Minibinder variants against a fungal But2 domain protein

The target is the ubiquitin 3 binding protein But2 C-terminal domain-containing protein from Dothideomycetes.

Target sequence: MKFITTFALAVISTVYGKTLALPLEARDSCQYNYLPQLWSISQHQPTSSNGPQTSVVDVNQDIGRKDLIVSFQNIPQGSWGCNLQFDYKPGHGAYVWGIGDPQVINVYAINGNLPTQPTWDNITPLTGSLVGTFQFPTGTALNEPKLVWINSLVCQSTLNYRLAVANTDRVKGGVYDTDDAGSGLRISHNC

Starting binder sequence: SREALARQKRELFQEMLQVYAEMVYYYLEETGDPYDERVLRYLAEIEAVKEEMLVAKEEMRAAPQ

This is the structural model for those sequences.
């Protein structure tokens, strides 16, 4: 059965009653994917891959670049309204070090399927458009939750991204984090 | 408490990373050379702190609750 039937009923309703419940079903079925698989890739070791793993975020630009590959898998067929977000909780912040705003991260879509072992060399030709830029929340000084909206997209069973420090000649540093759940990176859907 | 100790360790690691990054920046400004031996030394110290953070995390996972 197609999802379209549920939305059509919601659009028709203008009266308090049963037909409003169909939009409530969609609202009540909001889902979150906090469990991306991660790989680290390095410009200076372009055939190496460090992963998969679920907790270490290490994105920097020092002598060379180190980028992070993020794969959200097992998004159910028929899901809608996929959003890439960062869900910061107080007391959990990335370690930011260096100069020139190293906490500012560019997010690129990755085209097609990931190689079994993502590397600098095999990911670079698959790296697609810039889909967002965001700042990692930093330190333990933040005292309230912060939700960062990065990108909205059509759901697929797997969504793959490349994270890199926004490139400037003056950026000598990066972001490092070992918190659970990919440091708060998530896909929300069916909201 | 374990939670307070973990928080203090996180704050220590953050301070260490930033101090070493400031040393990297200082010597980069002094020499104009990103491959200067002192620049590379403090970059290596940053990598060592990252490794200590991973070891500390692994020790917490292995510890009895």
């Amino acid at each position: 059965m197609k999802f379209i039937t549920t939305f059509a009923l919601a659009v028709i309703s203008t009266v308090y009653g049963k037909t409003l419940a169909l939009p409530l079903e969609a609202r009540d079925s909001c889902q979150y994917n906090y469990l991306p698989q991660l790989w680290s890739i390095s410009q200076h070791q372009p055939t190496s891959s460090n992963g998969p793993q679920t907790s270490v975020v290490d994105v920097n630009q020092d002598i060379g670049r180190k980028d992070l590959i993020v794969s959200f898998q097992n998004i159910p067929q028929g899901s809608w309204g996929c959003n890439l977000q960062f869900d910061y909780k107080p007391g959990h912040g990335a370690y930011v070090w260096g100069i020139g705003d190293p906490q500012v991260i560019n997010v690129y879509a990755i085209n097609g399927n990931l190689p079994t072992q993502p590397t600098w060399d095999n990911i670079t030709p698959l790296t697609g458009s810039l889909v967002g830029t965001f700042q990692f929340p930093t330190g333990t000084a933040l005292n309230e939750p912060k939700l960062v909206w990065i990108n909205s997209l059509v759901c697929q069973s797997t969504l793959n991204y490349r994270l890199a420090v926004a490139n400037t000649d003056r950026v000598k540093g990066g972001v490092y984090d070992t918190d659970d759940a990919g440091s708060g990176l998530r896909i929300s859907h069916n909201c | 408490s374990r939670e307070a100790l973990a928080r203090q360790k996180r704050e220590l690691f953050q301070e260490m990373l930033q101090v070493y990054a400031e040393m990297v920046y200082y010597y980069l400004e002094e020499t104009g050379d990103p491959y200067d031996e002192r620049v590379l030394r403090y970059l290596a110290e940053i990598e060592a702190v990252k490794e200590e953070m991973l070891v500390a995390k692994e020790e917490m996972r292995a510890a009895p609750q």

All structures and binding effects described here are computed, and however plausible, none has been measured.

Step 1 makes two swaps in the binder's second helix, K57->A and M60->R. K57 lies against target T178 and hydrogen bonds to its backbone, while M60 has no lasting contact with the target. Predicted affinity rises. A57 only grazes T178 and R60 finds no steady partner in this model, so the contacts do not explain the gain. Both swaps go forward in the incumbent, the best design so far.

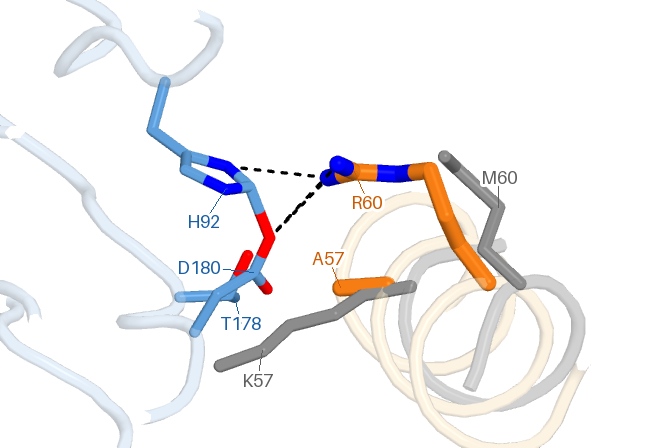
K57->A and M60->R near target H92, T178 and D180, with the old binder laid onto the new pose, old side chains in gray, new ones in orange and target residues in blue. In every panel, a dashed line is a polar contact in that particular model; the text counts only contacts that most of the models share.

Step 2 is L43->S, also in the second helix, where the leucine rests against target loop residues D62 and I63. The swap raises predicted affinity. S43 just brushes I63, but binder Y25 now meets D62 and binder V39 meets I63, although Y25 loses a hydrogen bond to the backbone of target K172. A small polar residue may suit the acidic D62 better and let its neighbors settle against the loop. S43 is kept.

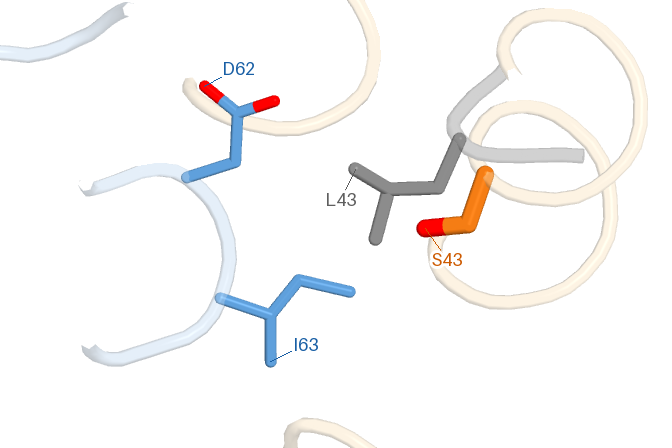
L43->S beside target D62 and I63.

Step 3 tries R10->M in the first helix. The arginine hydrogen bonds to the backbone of target G93 and A94 and leans on Y95. Predicted affinity falls. Methionine still touches Y95, as binder Q14 now does, but the backbone bonds are gone. Nonpolar contact alone seems a poor substitute for them, and R10 stays.

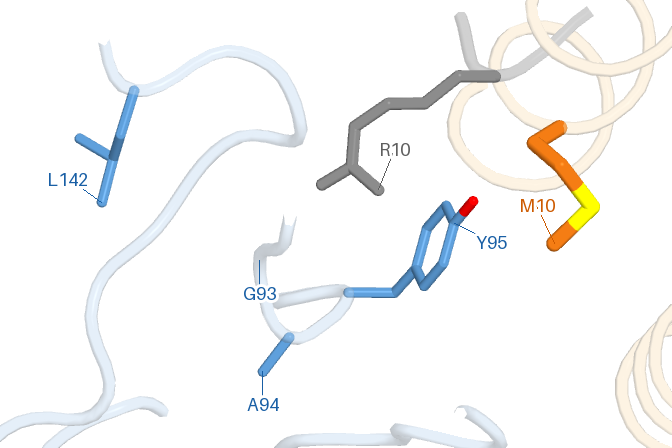
R10->M with target G93, A94, Y95 and L142.

Step 4 pairs I46->Y with R61->Y in the second helix. I46 is in marginal contact with target D62, and R61 hydrogen bonds to the backbone of target T178 while lying against D180. Predicted affinity falls sharply. Y46 bonds to D62 and presses on target I63 and W97, and Y61 meets target H92. The binder shifts, its Q14 and Q18 lose their bonds to the backbone of target V96 and G98, and its A21 leaves W97. The rings probably gain local contacts at the cost of the first helix's fit, though either could be responsible. Neither is kept.

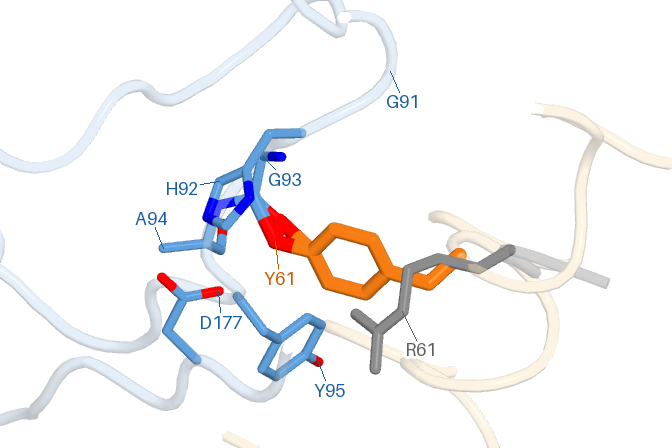
R61->Y near target H92, Y95 and D177, with the old binder laid onto the new pose.

Step 5 changes the same arginine alone, R61->K, at its contact with target T178 and D180. Predicted affinity is essentially unchanged. Lysine gives up the backbone bond to T178 and forms a salt bridge with D180, plausibly an even trade between two long, positive side chains. The incumbent retains R61.

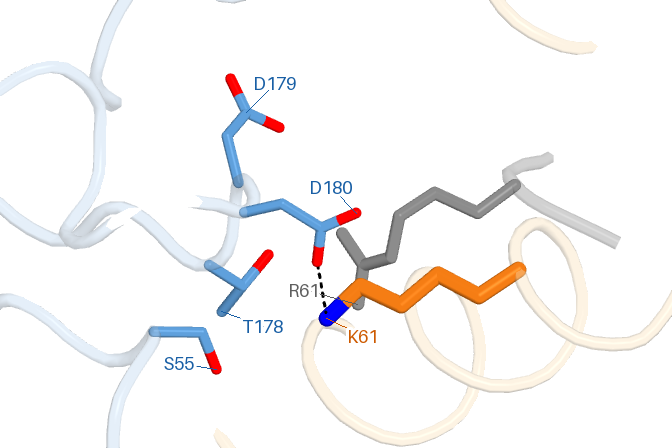
R61->K with target T178, D179 and D180.

Step 6 is K50->L in the second helix. The lysine lies across target D58, W97 and Y176, forms a salt bridge with D58 and has a backbone hydrogen bond with Y176, though it also sits near the like charge of target K66. The result is a fall in predicted affinity. Leucine holds no steady contact, the binder moves, and binder R10 and Y25 lose their bonds to target G93 and D62, respectively. The lysine appears to help set the whole pose, and it stays.

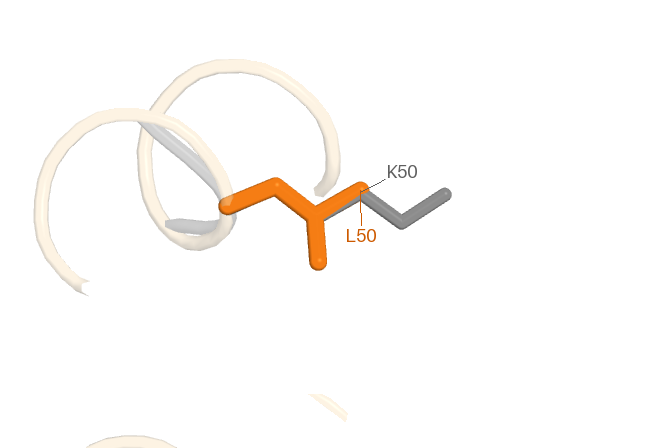
K50->L, with the old binder laid onto the new pose and no target residue near enough to draw.

Step 7 combines A21->L in the first helix with Y35->F in the binder's loop. A21 sits against target W97, and Y35 lightly touches target H44. Predicted affinity falls with this pair. L21 still meets W97, while F35 has no stable partner. Binder E29 gains a salt bridge with target K172, but the hydrogen bonds of binder Y25 rearrange and R10 loses its bond to target G93. Crowding by the leucine or loss of the tyrosine hydroxyl could each be the cause. Both swaps are dropped.

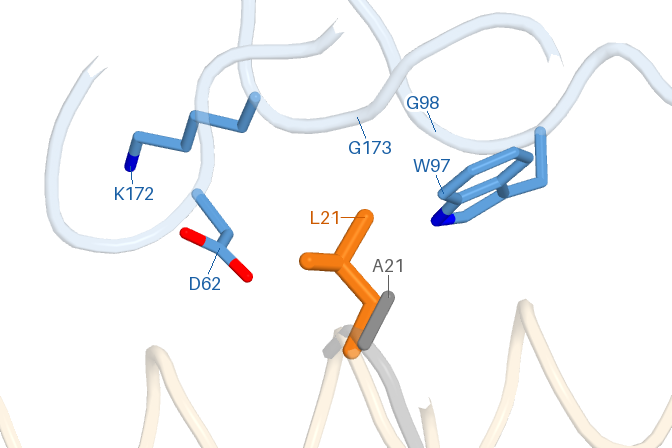
A21->L with target D62, W97, G98 and K172.

Step 8 makes R10->I and E47->Q. R10 bonds to the backbone of target G93 and A94, and E47, in the second helix, sits close to the like charge of target D58. There is a large fall in predicted affinity. The variant cannot be placed reliably on the target, so its contacts are unknown. Losing hydrogen bonds at position 10 would agree with step 3, but E47->Q may contribute too. The incumbent stands.

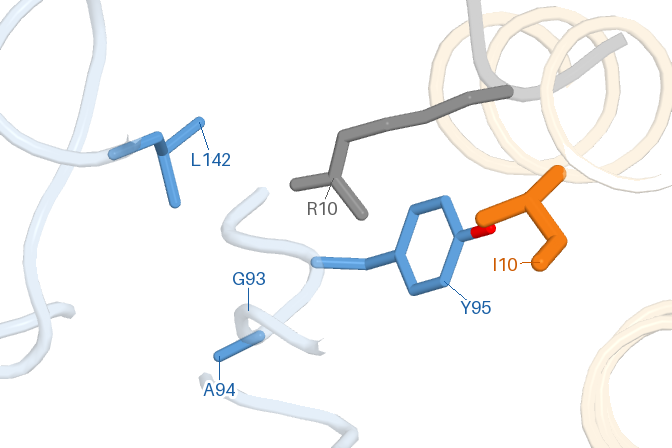
R10->I near target G93, A94 and Y95, with the variant laid onto the earlier design's pose.

Step 9 brings together R10->N, L28->F and M53->A. R10 engages the target's G93 to Y95 stretch, L28 in the first helix skims target D62 and I63, and M53 in the second lies on target Y95 and Y176. Predicted affinity rises. N10 both touches and hydrogen bonds to Y95, F28 rests against target K172, and A53 keeps contact with Y95, which binder L17 now also reaches. Smaller side chains may let the helices close around Y95, while the phenylalanine ring may suit the lysine's nonpolar stem. No single swap can be credited, and all three enter the incumbent.

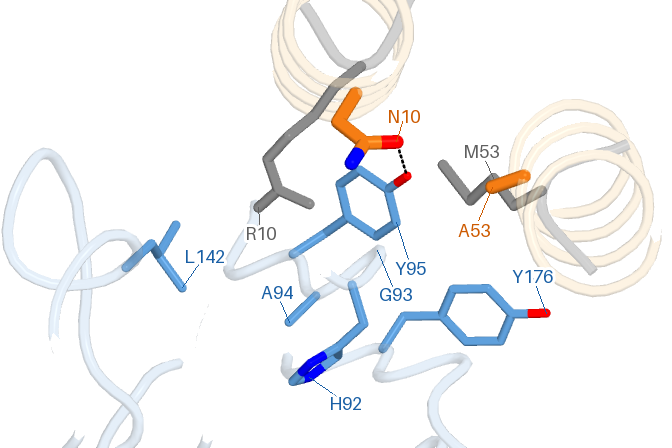
R10->N and M53->A with target G93, A94, Y95 and Y176.

Step 10 tries L17->F in the first helix, where the leucine spans target Y95 and W97. Predicted affinity falls. Phenylalanine keeps both partners and adds target Y176, and binder N10 gains a bond to the backbone of target G91. These added contacts do not account for the loss, though a rigid ring may fit among the target's aromatics less comfortably than leucine. L17 remains.

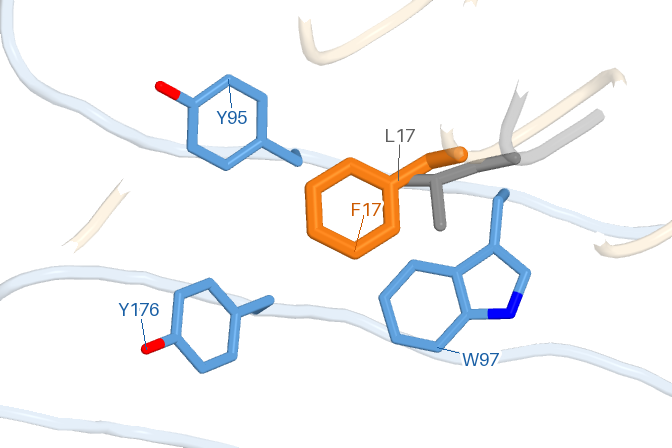
L17->F among target Y95, W97 and Y176.

Step 11 swaps L40->I and A53->R, both in the second helix. L40 grazes target I63, and A53 sits on target Y95. Together they send predicted affinity steeply down. I40 makes no lasting contact, while R53 hydrogen bonds to Y95 and reaches target Y176. One possible cost is burying a long, charged side chain between aromatic rings, but the isoleucine's share is unknown. Neither swap goes forward.

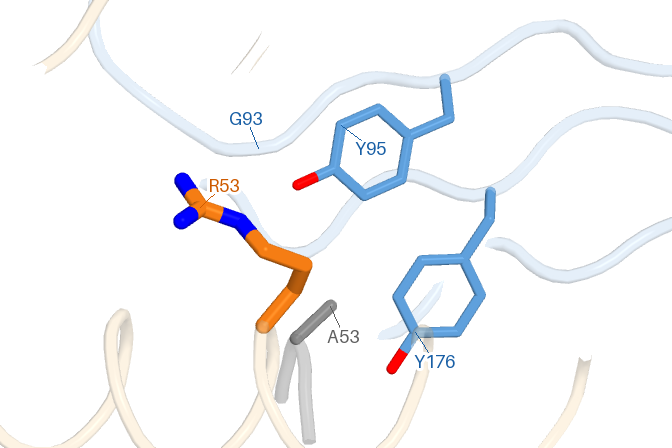
A53->R with target G93, Y95 and Y176.

Step 12 is I46->P. In the incumbent, this isoleucine lies against target W97 from within the second helix. Predicted affinity falls a long way, and the model yields no trustworthy arrangement of the complex. Proline lacks the backbone hydrogen that a helix uses for its internal bonds, so it likely distorts this helix as well as trimming a nonpolar contact. I46 is retained.

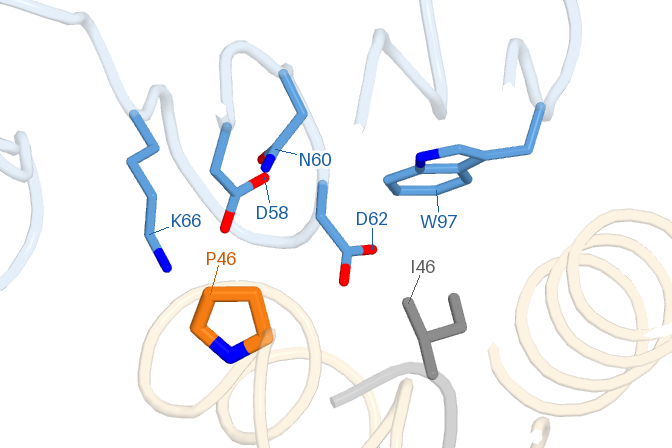
I46->P near target D58, D62 and W97, with the variant laid onto the earlier design's pose.

Step 13 makes K50->M, replacing the lysine that pairs with target D58 and lies along W97 and Y176. The fall in predicted affinity is large. Methionine preserves the contacts with both rings and the backbone bond with Y176, but no longer engages D58. Together with step 6, this suggests that a nonpolar chain is not enough here and that the salt bridge matters. The swap is discarded.

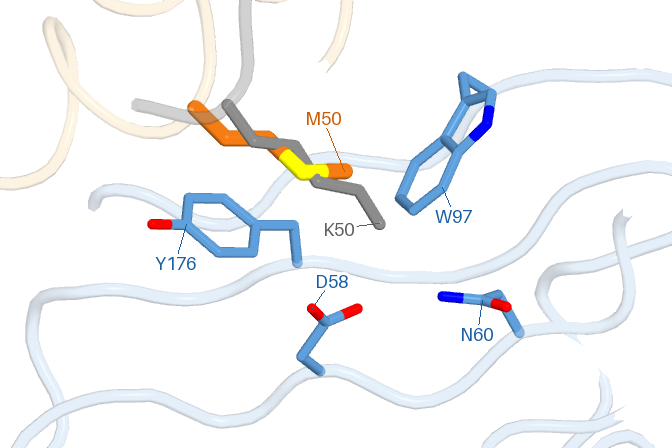
K50->M with target D58, N60, W97 and Y176.

Step 14 combines N10->E, K50->R and E51->Q. N10 bonds to target Y95, K50 spans target D58, W97 and Y176, and its neighbor E51 only brushes Y176. Predicted affinity drops sharply. E10 trades the Y95 hydrogen bond for bonds to the backbone of target G91 and H92, and Q51 has no steady partner. R50 keeps the salt bridge but leaves W97, and binder L54 comes off target V56. Position 50 may need lysine's shape as well as its charge, although the accompanying swaps leave that uncertain. None is kept.

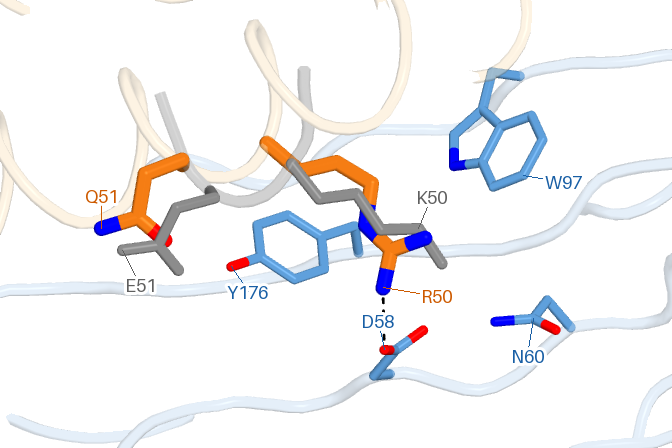
K50->R and E51->Q with target D58, N60, W97 and Y176.

Step 15 makes N10->R, Y25->R and V49->I. In the first helix, N10 bonds to target Y95 and Y25 lies against target I99 and K172, while V49 in the second has no regular target contact. Predicted affinity falls. R10 touches target G93 and Y95 and bonds to the backbone of A94, I49 stays unengaged, and R25 keeps I99 but loses K172. Binder Q18 also stops resting on target G98. A positive charge may suit the surroundings of K172 less well than a ring does, but that effect is not isolated. The incumbent is unchanged.

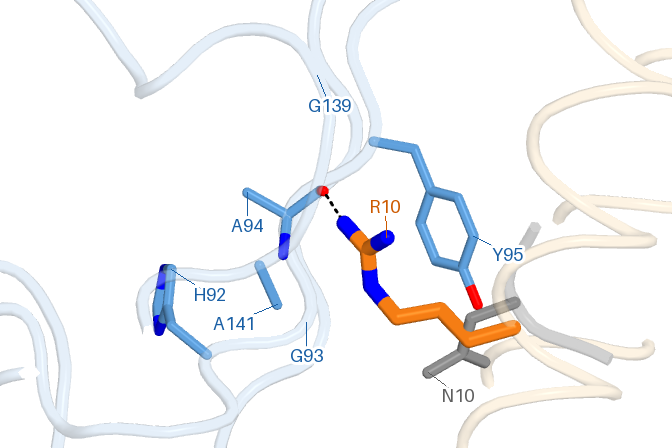
N10->R with target H92, G93, A94 and Y95.

Step 16 tries E51->W, at a second-helix position that only skims target Y176. Predicted affinity falls. The tryptophan finds no stable contact, and although binder N10 and Q14 gain contacts with target G91 and T140, nothing at the interface clearly explains the loss. A large nonpolar ring left facing water may be a liability, and E51 stays.

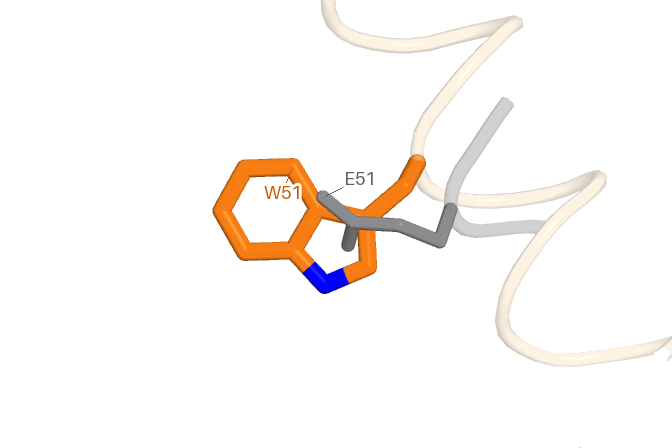
E51->W, with no target residue near enough to draw.

The best design in the series is the incumbent from step 9, carrying R10->N, L28->F, L43->S, M53->A, K57->A and M60->R. Its predicted affinity is far above that of the starting design, and its interface is modelled with moderate confidence.

Final binder sequence: SREALARQKNELFQEMLQVYAEMVYYYFEETGDPYDERVLRYSAEIEAVKEEALVAAEERRAAPQ

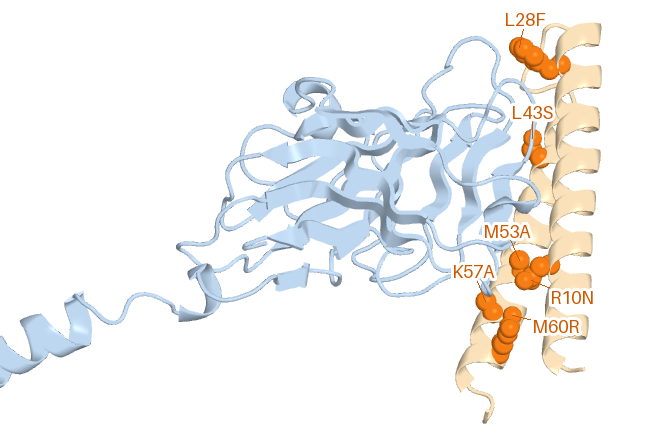
The whole final complex, with the target in pale blue, the binder in pale orange and side chains that differ from the start as orange spheres.

The predictions favor a binder that covers the target's aromatic strand residues, Y95, W97 and Y176, mostly with small or medium nonpolar side chains. Binder L17, A21, I46 and A53 fill this role, joined by F13 against Y95. The clearest single preference is lysine at binder position 50, whose stem lies along target W97 and Y176 while its charge pairs with D58.

Around that center, the models favor polar contacts: a hydrogen-bonding side chain such as asparagine at binder position 10, Q14 and Q18 bonding to the backbone of target V96 and G98, and a small serine at 43 beside target D62 and I63. Arginine or lysine serves at binder position 61 near target D180, and the best design sets its Y25 and F28 rings against target K172.

The predictions argue against nonpolar replacements at binder positions 10 and 50, proline at 46, and large rings at 17 or 51. Extra bulk at 21 or 46 and arginine at 53 also look unfavorable, though these appear only alongside other swaps. Added contacts often come with lower predicted affinity on this target, so a larger side chain is best judged by how well the rest of the interface holds around it.